User: Which surface of this bacterial cupin does the minibinder cover?

Target: MSEKKYQQFIMNDFNTEKDDIGTLMFRLDDEKVSGIPFFTDCAWVWPKPGEIVMEAEAHTHDFDEIVTVFGSNPDDPQDLGAEVEFWLDDEQYILTKSTIIWVPKGLKHCPIIFRNVQRPIFHYIVGDAARYNA

Starting binder: GQITYIDPERRGDSVIVSLEVEIEDDDGEITEHDYSIRVRVDADADENSDEEIDRVAEQIRRLVPDLDEDDLRDRLRAWRDEGGGEKQTPTKRF

Folding the sequences together gives this model.
């Protein structure tokens, strides 16, 4: 069989192991694709009582970043199924809806904390840099 | 708060800490709080170094109110000195 021309751009060798914060599924950066202009980290946050601190330290980057939290309620895509605390600079935001957050370069952000997760949440970040660095 | 359970584990560029804390309010009521904390560490740094443990401890202390920082650091060092505790499970490494 002939291999598809662009199969090397289609990636699905994901980590599926669960830990106490969820499943850290996939990192796409310049270790996988030399010269890539954007990176992404993708995770599932699984249902769990209590608090999951996905990123503990407030920090800045020299790249722009998109941070997402998407709920999985099939009857209401806006329902996040949790409270998610996210900090931009010194301001706290409590999210209960599926959300996309634009973090311009230089803007301090985090921690990000998931509270009382009742349904799976898909959480990923994208940065316009070859790899994540804080 | 009083740490009643702590279980750190290194996973790639992170140390993931399971933590249970009891907090006593002004009326003497004790409530239990469960935390699962991801602390990013330098993937190229020496695993289980004193510097890594100190970084993990500082980040946890900032997130969880009223922890005894010396107790926290002692527990993390004890876990390291026991070879990652009673769990000698290979972790994914680069």
């Amino acid at each position: 069989m002939s291999e598809k021309k662009y199969q090397q751009f289609i990636m699905n060798d994901f980590n599926t192991e669960k830990d106490d914060i969820g499943t850290l599924m996939f990192r796409l950066d310049d270790e996988k694709v030399s010269g890539i202009p954007f990176f992404t980290d993708c995770a599932w946050v699984w249902p769990k009582p209590g608090e999951i601190v996905m990123e503990a330290e407030a920090h800045t980057h020299d790249f722009d970043e998109i941070v997402t939290v998407f709920g999985s309620n099939p009857d209401d895509p806006q329902d996040l199924g949790a409270e998610v605390e996210f900090w931009l600079d010194d301001e706290q935001y409590i999210l209960t809806k599926s959300t996309i957050i634009w973090v311009p370069k230089g803007l301090k952000h985090c921690p990000i904390i998931f509270r009382n997760v009742q349904r799976p949440i898909f959480h990923y970040i994208v940065g316009d840099a070859a790899r994540y660095n804080a | 708060g009083q740490i009643t359970y702590i279980d750190p584990e290194r996973r790639g560029d992170s140390v993931i800490v399971s933590l249970e804390v009891e907090i006593e309010d002004d009326d003497g009521e004790i409530t239990e709080h469960d935390y699962s904390i991801r602390v990013r560490v330098d993937a190229d740094a020496d695993e289980n170094s004193d510097e890594e443990i100190d970084r993990v401890a500082e980040q946890i202390r900032r997130l969880v109110p009223d922890l005894d920082e010396d107790d926290l650091r002692d527990r993390l060092r004890a876990w390291r000195d026991e070879g990652g505790g009673e769990k000698q499970t290979p972790t994914k490494r680069f």

Advisor: It covers an exposed strand edge, pairing its third strand with the backbone of target Glu51 and Val53. Its second strand meets the acidic target loop around Asp20, and its first helix lies over target Val53, Ala56 and Pro111. Every structure and binding outcome here is a prediction from a modelled interface, not a measurement.

User: With that binder as the template, what does p.Tyr35Asp + p.Arg55Lys do?

Advisor: It is predicted to destabilize the complex severely. Tyr35 originally rests against target Glu51, and Arg55 forms a salt bridge with target Glu57. The variant has no reliable placement, so charge repulsion between Asp35 and Glu51 is only a possible cause.

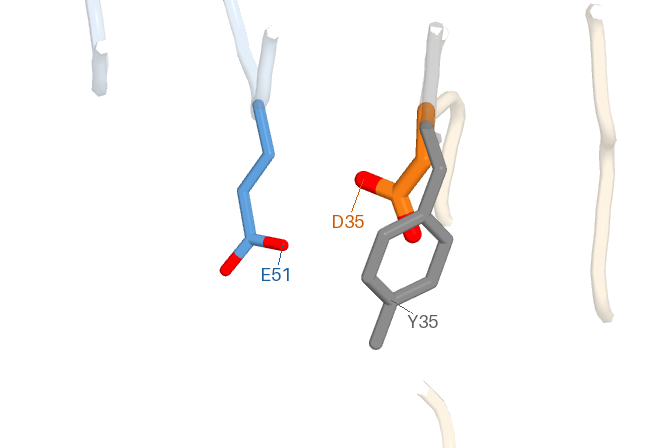
Binder p.Tyr35Asp beside target Glu51, with the old side chain gray, the new one orange and target residues blue. Dashes in these pictures mark polar contacts in a single prediction; only those that persist from model to model count as bonds in the text.

User: And p.Val56Ile + p.Leu63Tyr?

Advisor: This variant comes out ahead in the prediction and becomes the template. Tyr63 keeps leucine's contacts with target Val53, Ala56 and Pro111, reaches Ile113 and hydrogen-bonds to the Ala56 backbone. Its ring and hydroxyl plausibly suit this nonpolar patch with exposed backbone. Binder position 56 makes no lasting contact, but the edits are not separated.

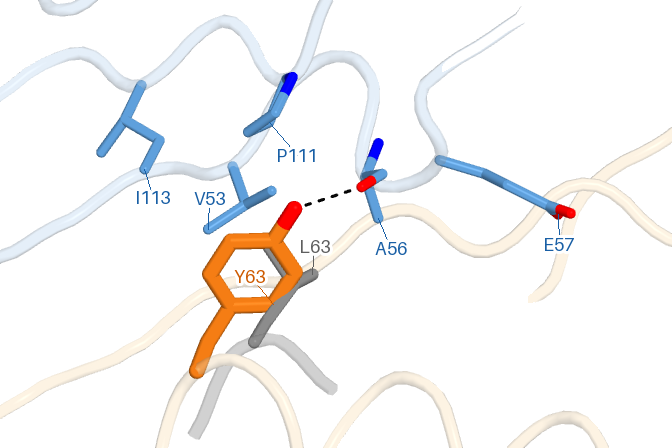
Binder p.Leu63Tyr with target Val53, Ala56, Pro111 and Ile113.

User: What about p.Ser36Asp + p.Arg38Trp + p.Arg40Val + p.Lys92Leu?

Advisor: It scores below the template. Asp36 gains a salt bridge to target Lys48 but loses serine's hydrogen bond to the Asp20 backbone. Val40 gives up the target's Glu55 and Tyr132 almost entirely. Trp38 retains target Ile21 and Met54, and Leu92 finds nonpolar contacts, apparently without compensating.

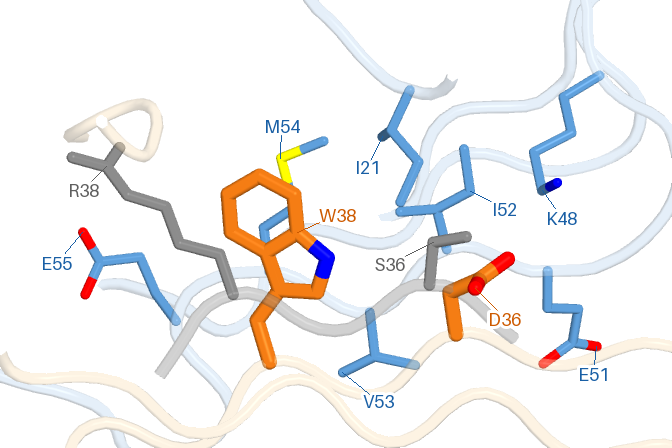
Binder p.Ser36Asp + p.Arg38Trp with target Ile21, Lys48 and Met54.

User: How does p.Asp7Tyr + p.Ser18Tyr + p.Asp34His + p.Arg38Tyr fare?

Advisor: It is predicted to be damaging. Tyr18 trades a hydrogen bond with target Asp20 for contact with Lys48, and binder Ser36 loses its bond to that lysine as the binder shifts. These losses may outweigh removing Asp7 from beside target Asp20 and bonding Tyr38 to target Asp19.

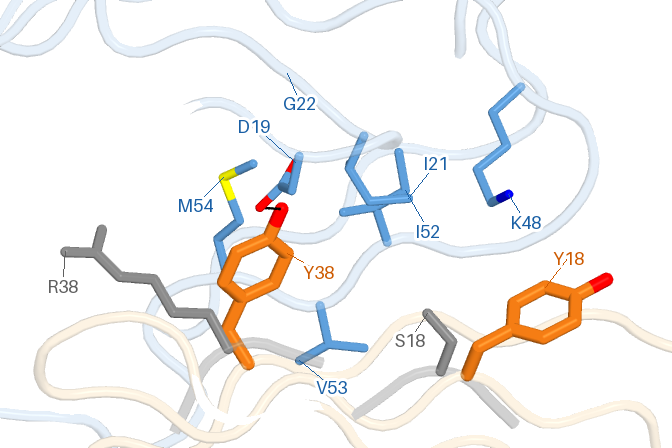
Binder p.Arg38Tyr + p.Ser18Tyr with target Asp19, Ile21 and Lys48.

User: And p.Phe94Thr?

Advisor: The prediction is essentially unchanged, so the template stays. Phenylalanine touches target Leu24, whereas threonine finds no stable partner, suggesting that contact contributes little.

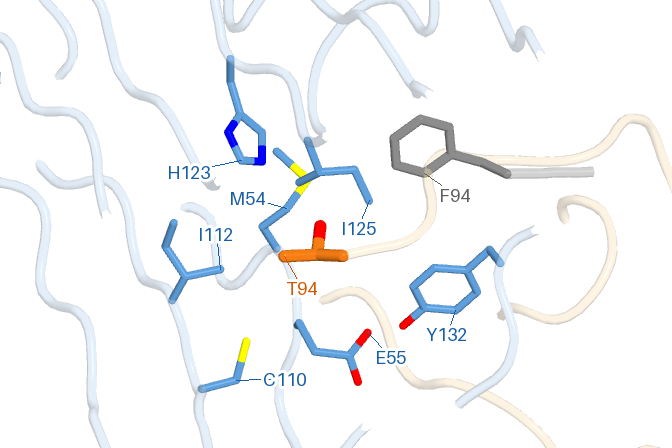
Binder p.Phe94Thr, old binder overlaid on the new pose, near target Glu55 and His123.

User: What does p.Arg11Met + p.Ser18Tyr + p.Tyr35Arg + p.Arg40Tyr do?

Advisor: It falls far behind in the prediction. The edits remove the arginines' salt bridges to target Glu17 and Glu55, and the serine bonded to Asp20. Losing charge complementarity could matter, but no dependable binding arrangement emerges to inspect.

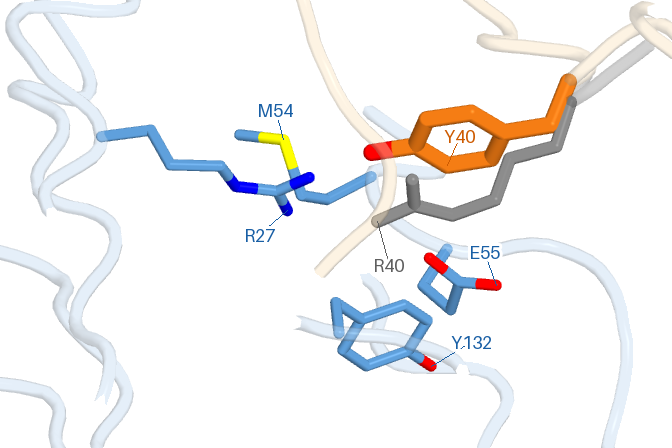
Binder p.Arg40Tyr with target Arg27, Glu55 and Tyr132.

User: And p.Ile16Asp + p.Tyr63Trp?

Advisor: The pair is predicted to destabilize the complex. Asp16 replaces contacts with target Asp19 and Ile21 with a negative charge beside Asp19. Trp63 still covers the nonpolar patch but loses the hydrogen bond to target Ala56. Either could be costly.

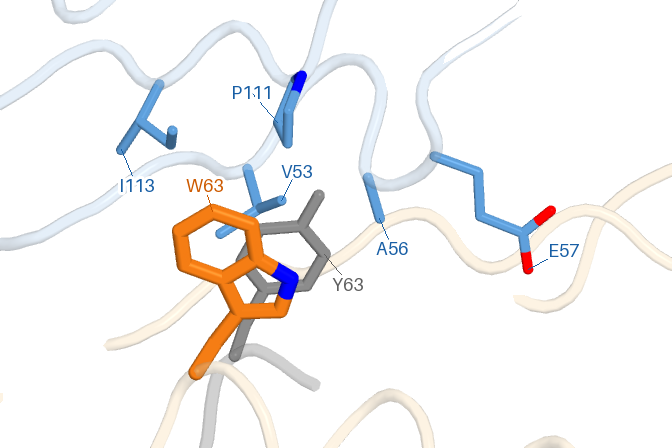
Binder p.Tyr63Trp with target Val53, Ala56, Pro111 and Ile113.

User: What about p.Asp34Phe?

Advisor: It is predicted to be advantageous and is carried forward. Both residues pair with target Glu51 through the backbone. The binder shifts, with its Ser36 gaining a hydrogen bond to target Asp20 and its Arg38 a salt bridge to target Glu55. Phenylalanine may help by favoring strand structure or removing negative charge near an acidic surface.

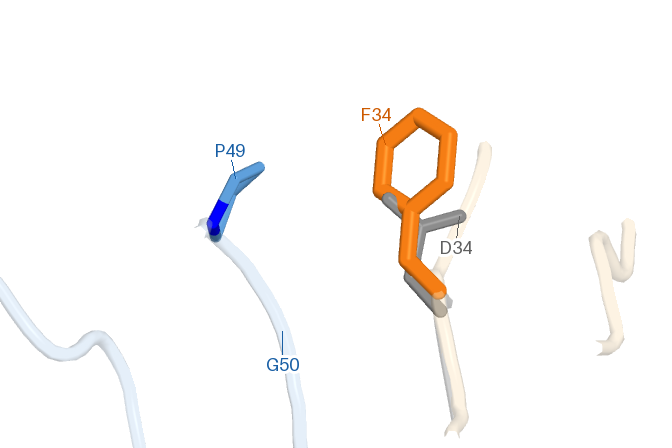
Binder p.Asp34Phe beside target Pro49 and Gly50.

User: And p.Ile16Met + p.Arg55His + p.Gln59Pro + p.Arg62Lys?

Advisor: This variant comes out behind in the prediction. Met16 keeps target Ile21 but loses Asp19, and His55 drops the salt bridge to target Glu57. Binder positions 59 and 62 have little contact to lose, though proline could distort their helix.

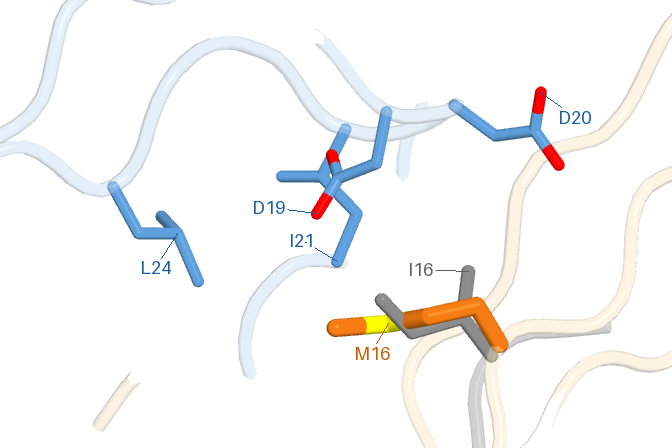
Binder p.Ile16Met with target Asp19 and Ile21.

User: How about p.Glu69Pro + p.Lys92Pro?

Advisor: It scores level with the template and is not kept. Pro92 reaches target Ala43, where lysine has no regular partner, while binder position 69 stays uninvolved. Gains and losses elsewhere may cancel.

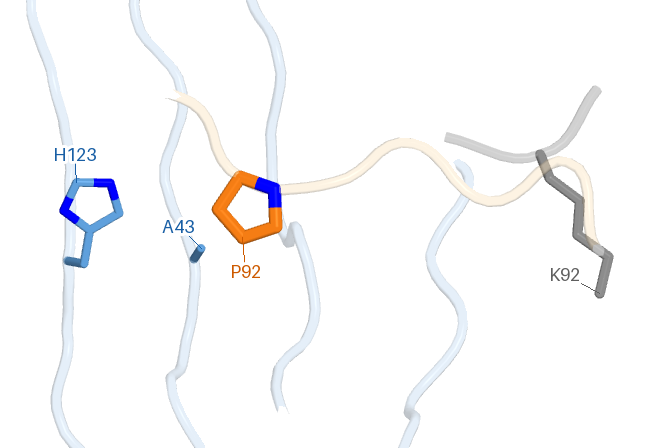
Binder p.Lys92Pro, old binder overlaid on the new pose, with target Ala43 and His123.

User: And p.Arg11Leu + p.Ser18Arg + p.Lys92Arg + p.Arg93Phe?

Advisor: The predicted effect is damaging. Leu11 forfeits the salt bridge to target Glu17, and Arg18 touches target Asp20 without serine's hydrogen bond. Phe93 swaps a like-charged neighbor, target Arg27, for Leu24, which Arg92 only grazes. The lost polar bonds probably weigh more.

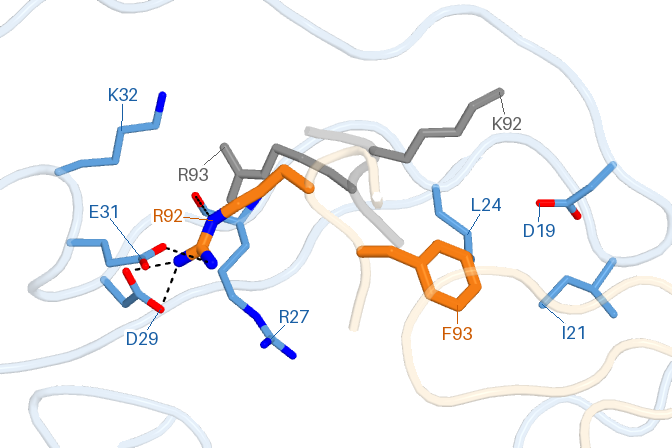
Binder p.Arg93Phe + p.Lys92Arg with target Leu24 and Arg27.

User: What does p.Tyr5Asn + p.Pro90Asp + p.Lys92Pro + p.Phe94Thr do?

Advisor: It is predicted to stabilize the complex and becomes the template. The previously loose tail settles into the target. Asp90 forms a salt bridge with target Arg27, and Pro92 nestles among target Ile21, Leu24, Ala43 and Met54. Thr94 hydrogen-bonds to target His123 and, through backbone bonds, to Glu55, His59 and Tyr132. Asn5 has no steady partner. Since Pro92 and Thr94 bring no gain in separate earlier variants, the edits may cooperate.

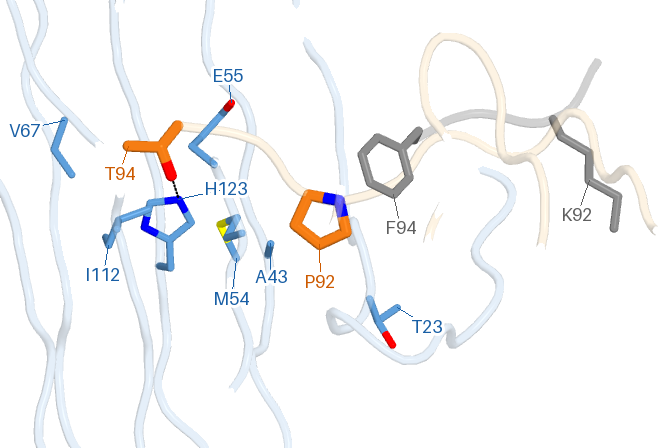
Binder p.Phe94Thr + p.Lys92Pro, old binder overlaid on the new pose, with target Ala43, Met54, Glu55 and His123.

User: And p.Gln59Asn?

Advisor: It is predicted to be tolerated, without displacing the template. The shorter amide keeps the hydrogen bond to target Glu57 and also touches Ala56, so either length seems adequate.

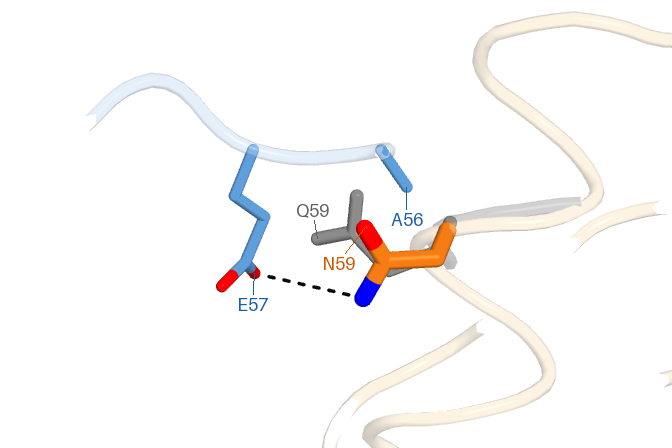
Binder p.Gln59Asn with target Ala56 and Glu57.

User: What about p.Ser18Tyr + p.Ser36Phe?

Advisor: It scores far below the template. Tyr18 loses the hydrogen bond to target Asp20. Phe36 preserves strand pairing and touches target Ile52 but cannot hydrogen-bond to Lys48. Small hydroxyl groups seem better suited here, though neither edit is tested alone.

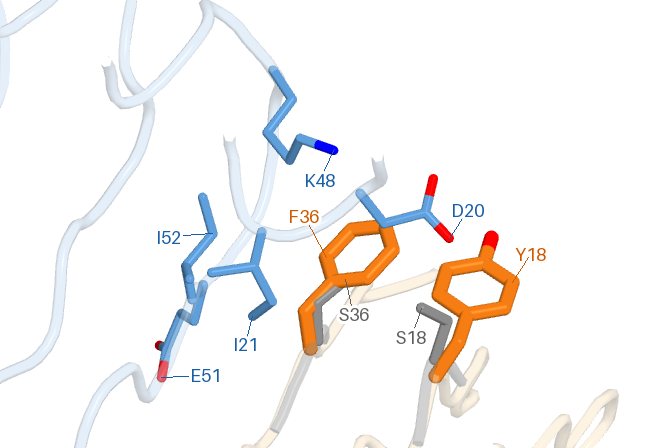
Binder p.Ser36Phe + p.Ser18Tyr with target Asp20, Lys48 and Ile52.

User: And p.Ile37Met + p.Lys87Arg + p.Thr91Ile + p.Pro92Leu?

Advisor: A large destabilization is predicted. Met37 still meets target Val53, but Arg87 loses the salt bridge to target Glu17 and Ile91 the hydrogen bond to Asp19. Of proline's pocket in the target, Leu92 retains only Leu24, suggesting that the tail is unseated.

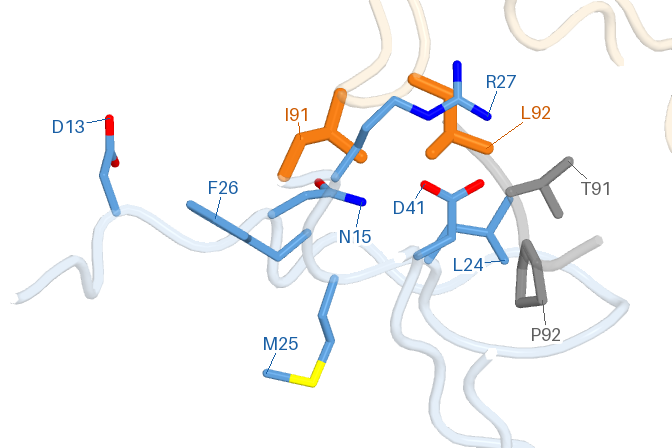
Binder p.Pro92Leu + p.Thr91Ile, old binder overlaid on the new pose, with target Asn15, Leu24 and Arg27.

User: How does p.Arg38Gln fare?

Advisor: It comes out even in the prediction, leaving the template in place. Glutamine loses the salt bridge to target Glu55 but keeps the Ile21 contact and bonds to the Val53 and Met54 backbone. The charge appears dispensable.

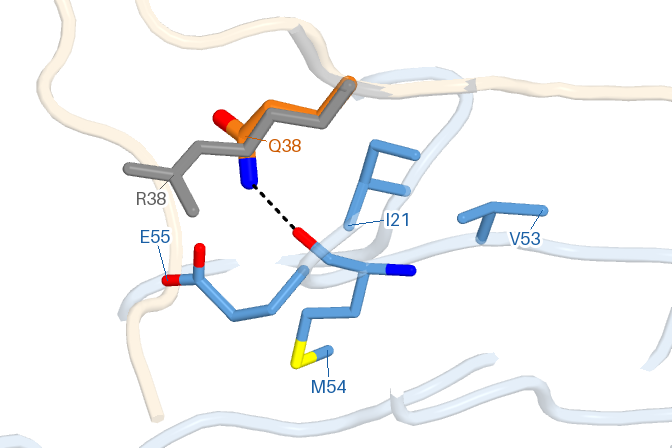
Binder p.Arg38Gln with target Ile21, Val53, Met54 and Glu55.

User: Which design is best overall?

Advisor: The current template scores far above the start, with a confidently predicted interface. It carries p.Tyr5Asn + p.Asp34Phe + p.Val56Ile + p.Leu63Tyr + p.Pro90Asp + p.Lys92Pro + p.Phe94Thr.

Final binder: GQITNIDPERRGDSVIVSLEVEIEDDDGEITEHFYSIRVRVDADADENSDEEIDRIAEQIRRYVPDLDEDDLRDRLRAWRDEGGGEKQTDTPRT

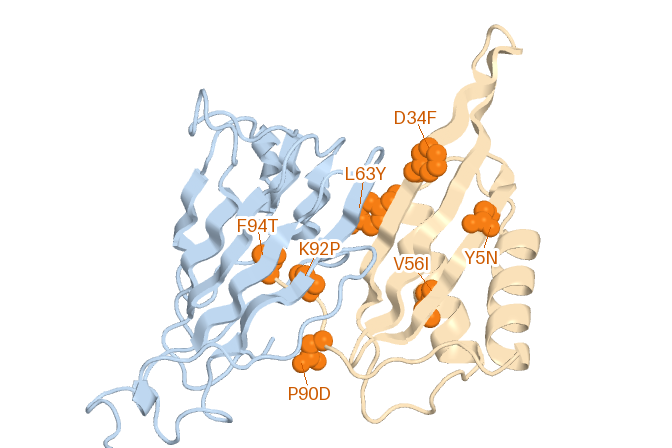
The final complex, with the target pale blue, the binder pale orange and side chains that differ from the start as orange spheres.

User: What does this target want from a binder?

Advisor: The predictions favor a strand paired with target Glu51 and Val53, with phenylalanine over aspartate at binder position 34. Most other preferences are inferred from grouped edits. On the binder, they favor small hydroxyls at 18 and 36, isoleucine at 16, tyrosine at 63 for the nonpolar patch, and arginines at 11, 40 and 55 facing target glutamates. In the tail, they favor Asp90 opposite target Arg27, compact Pro92 in the nonpolar pocket and polar Thr94 by target His123. Binder position 38 accepts glutamine, and 59 asparagine.

The predictions argue against acids at binder positions 16 and 35, aromatic replacements for those serines, and edits that strip the tail's anchoring contacts.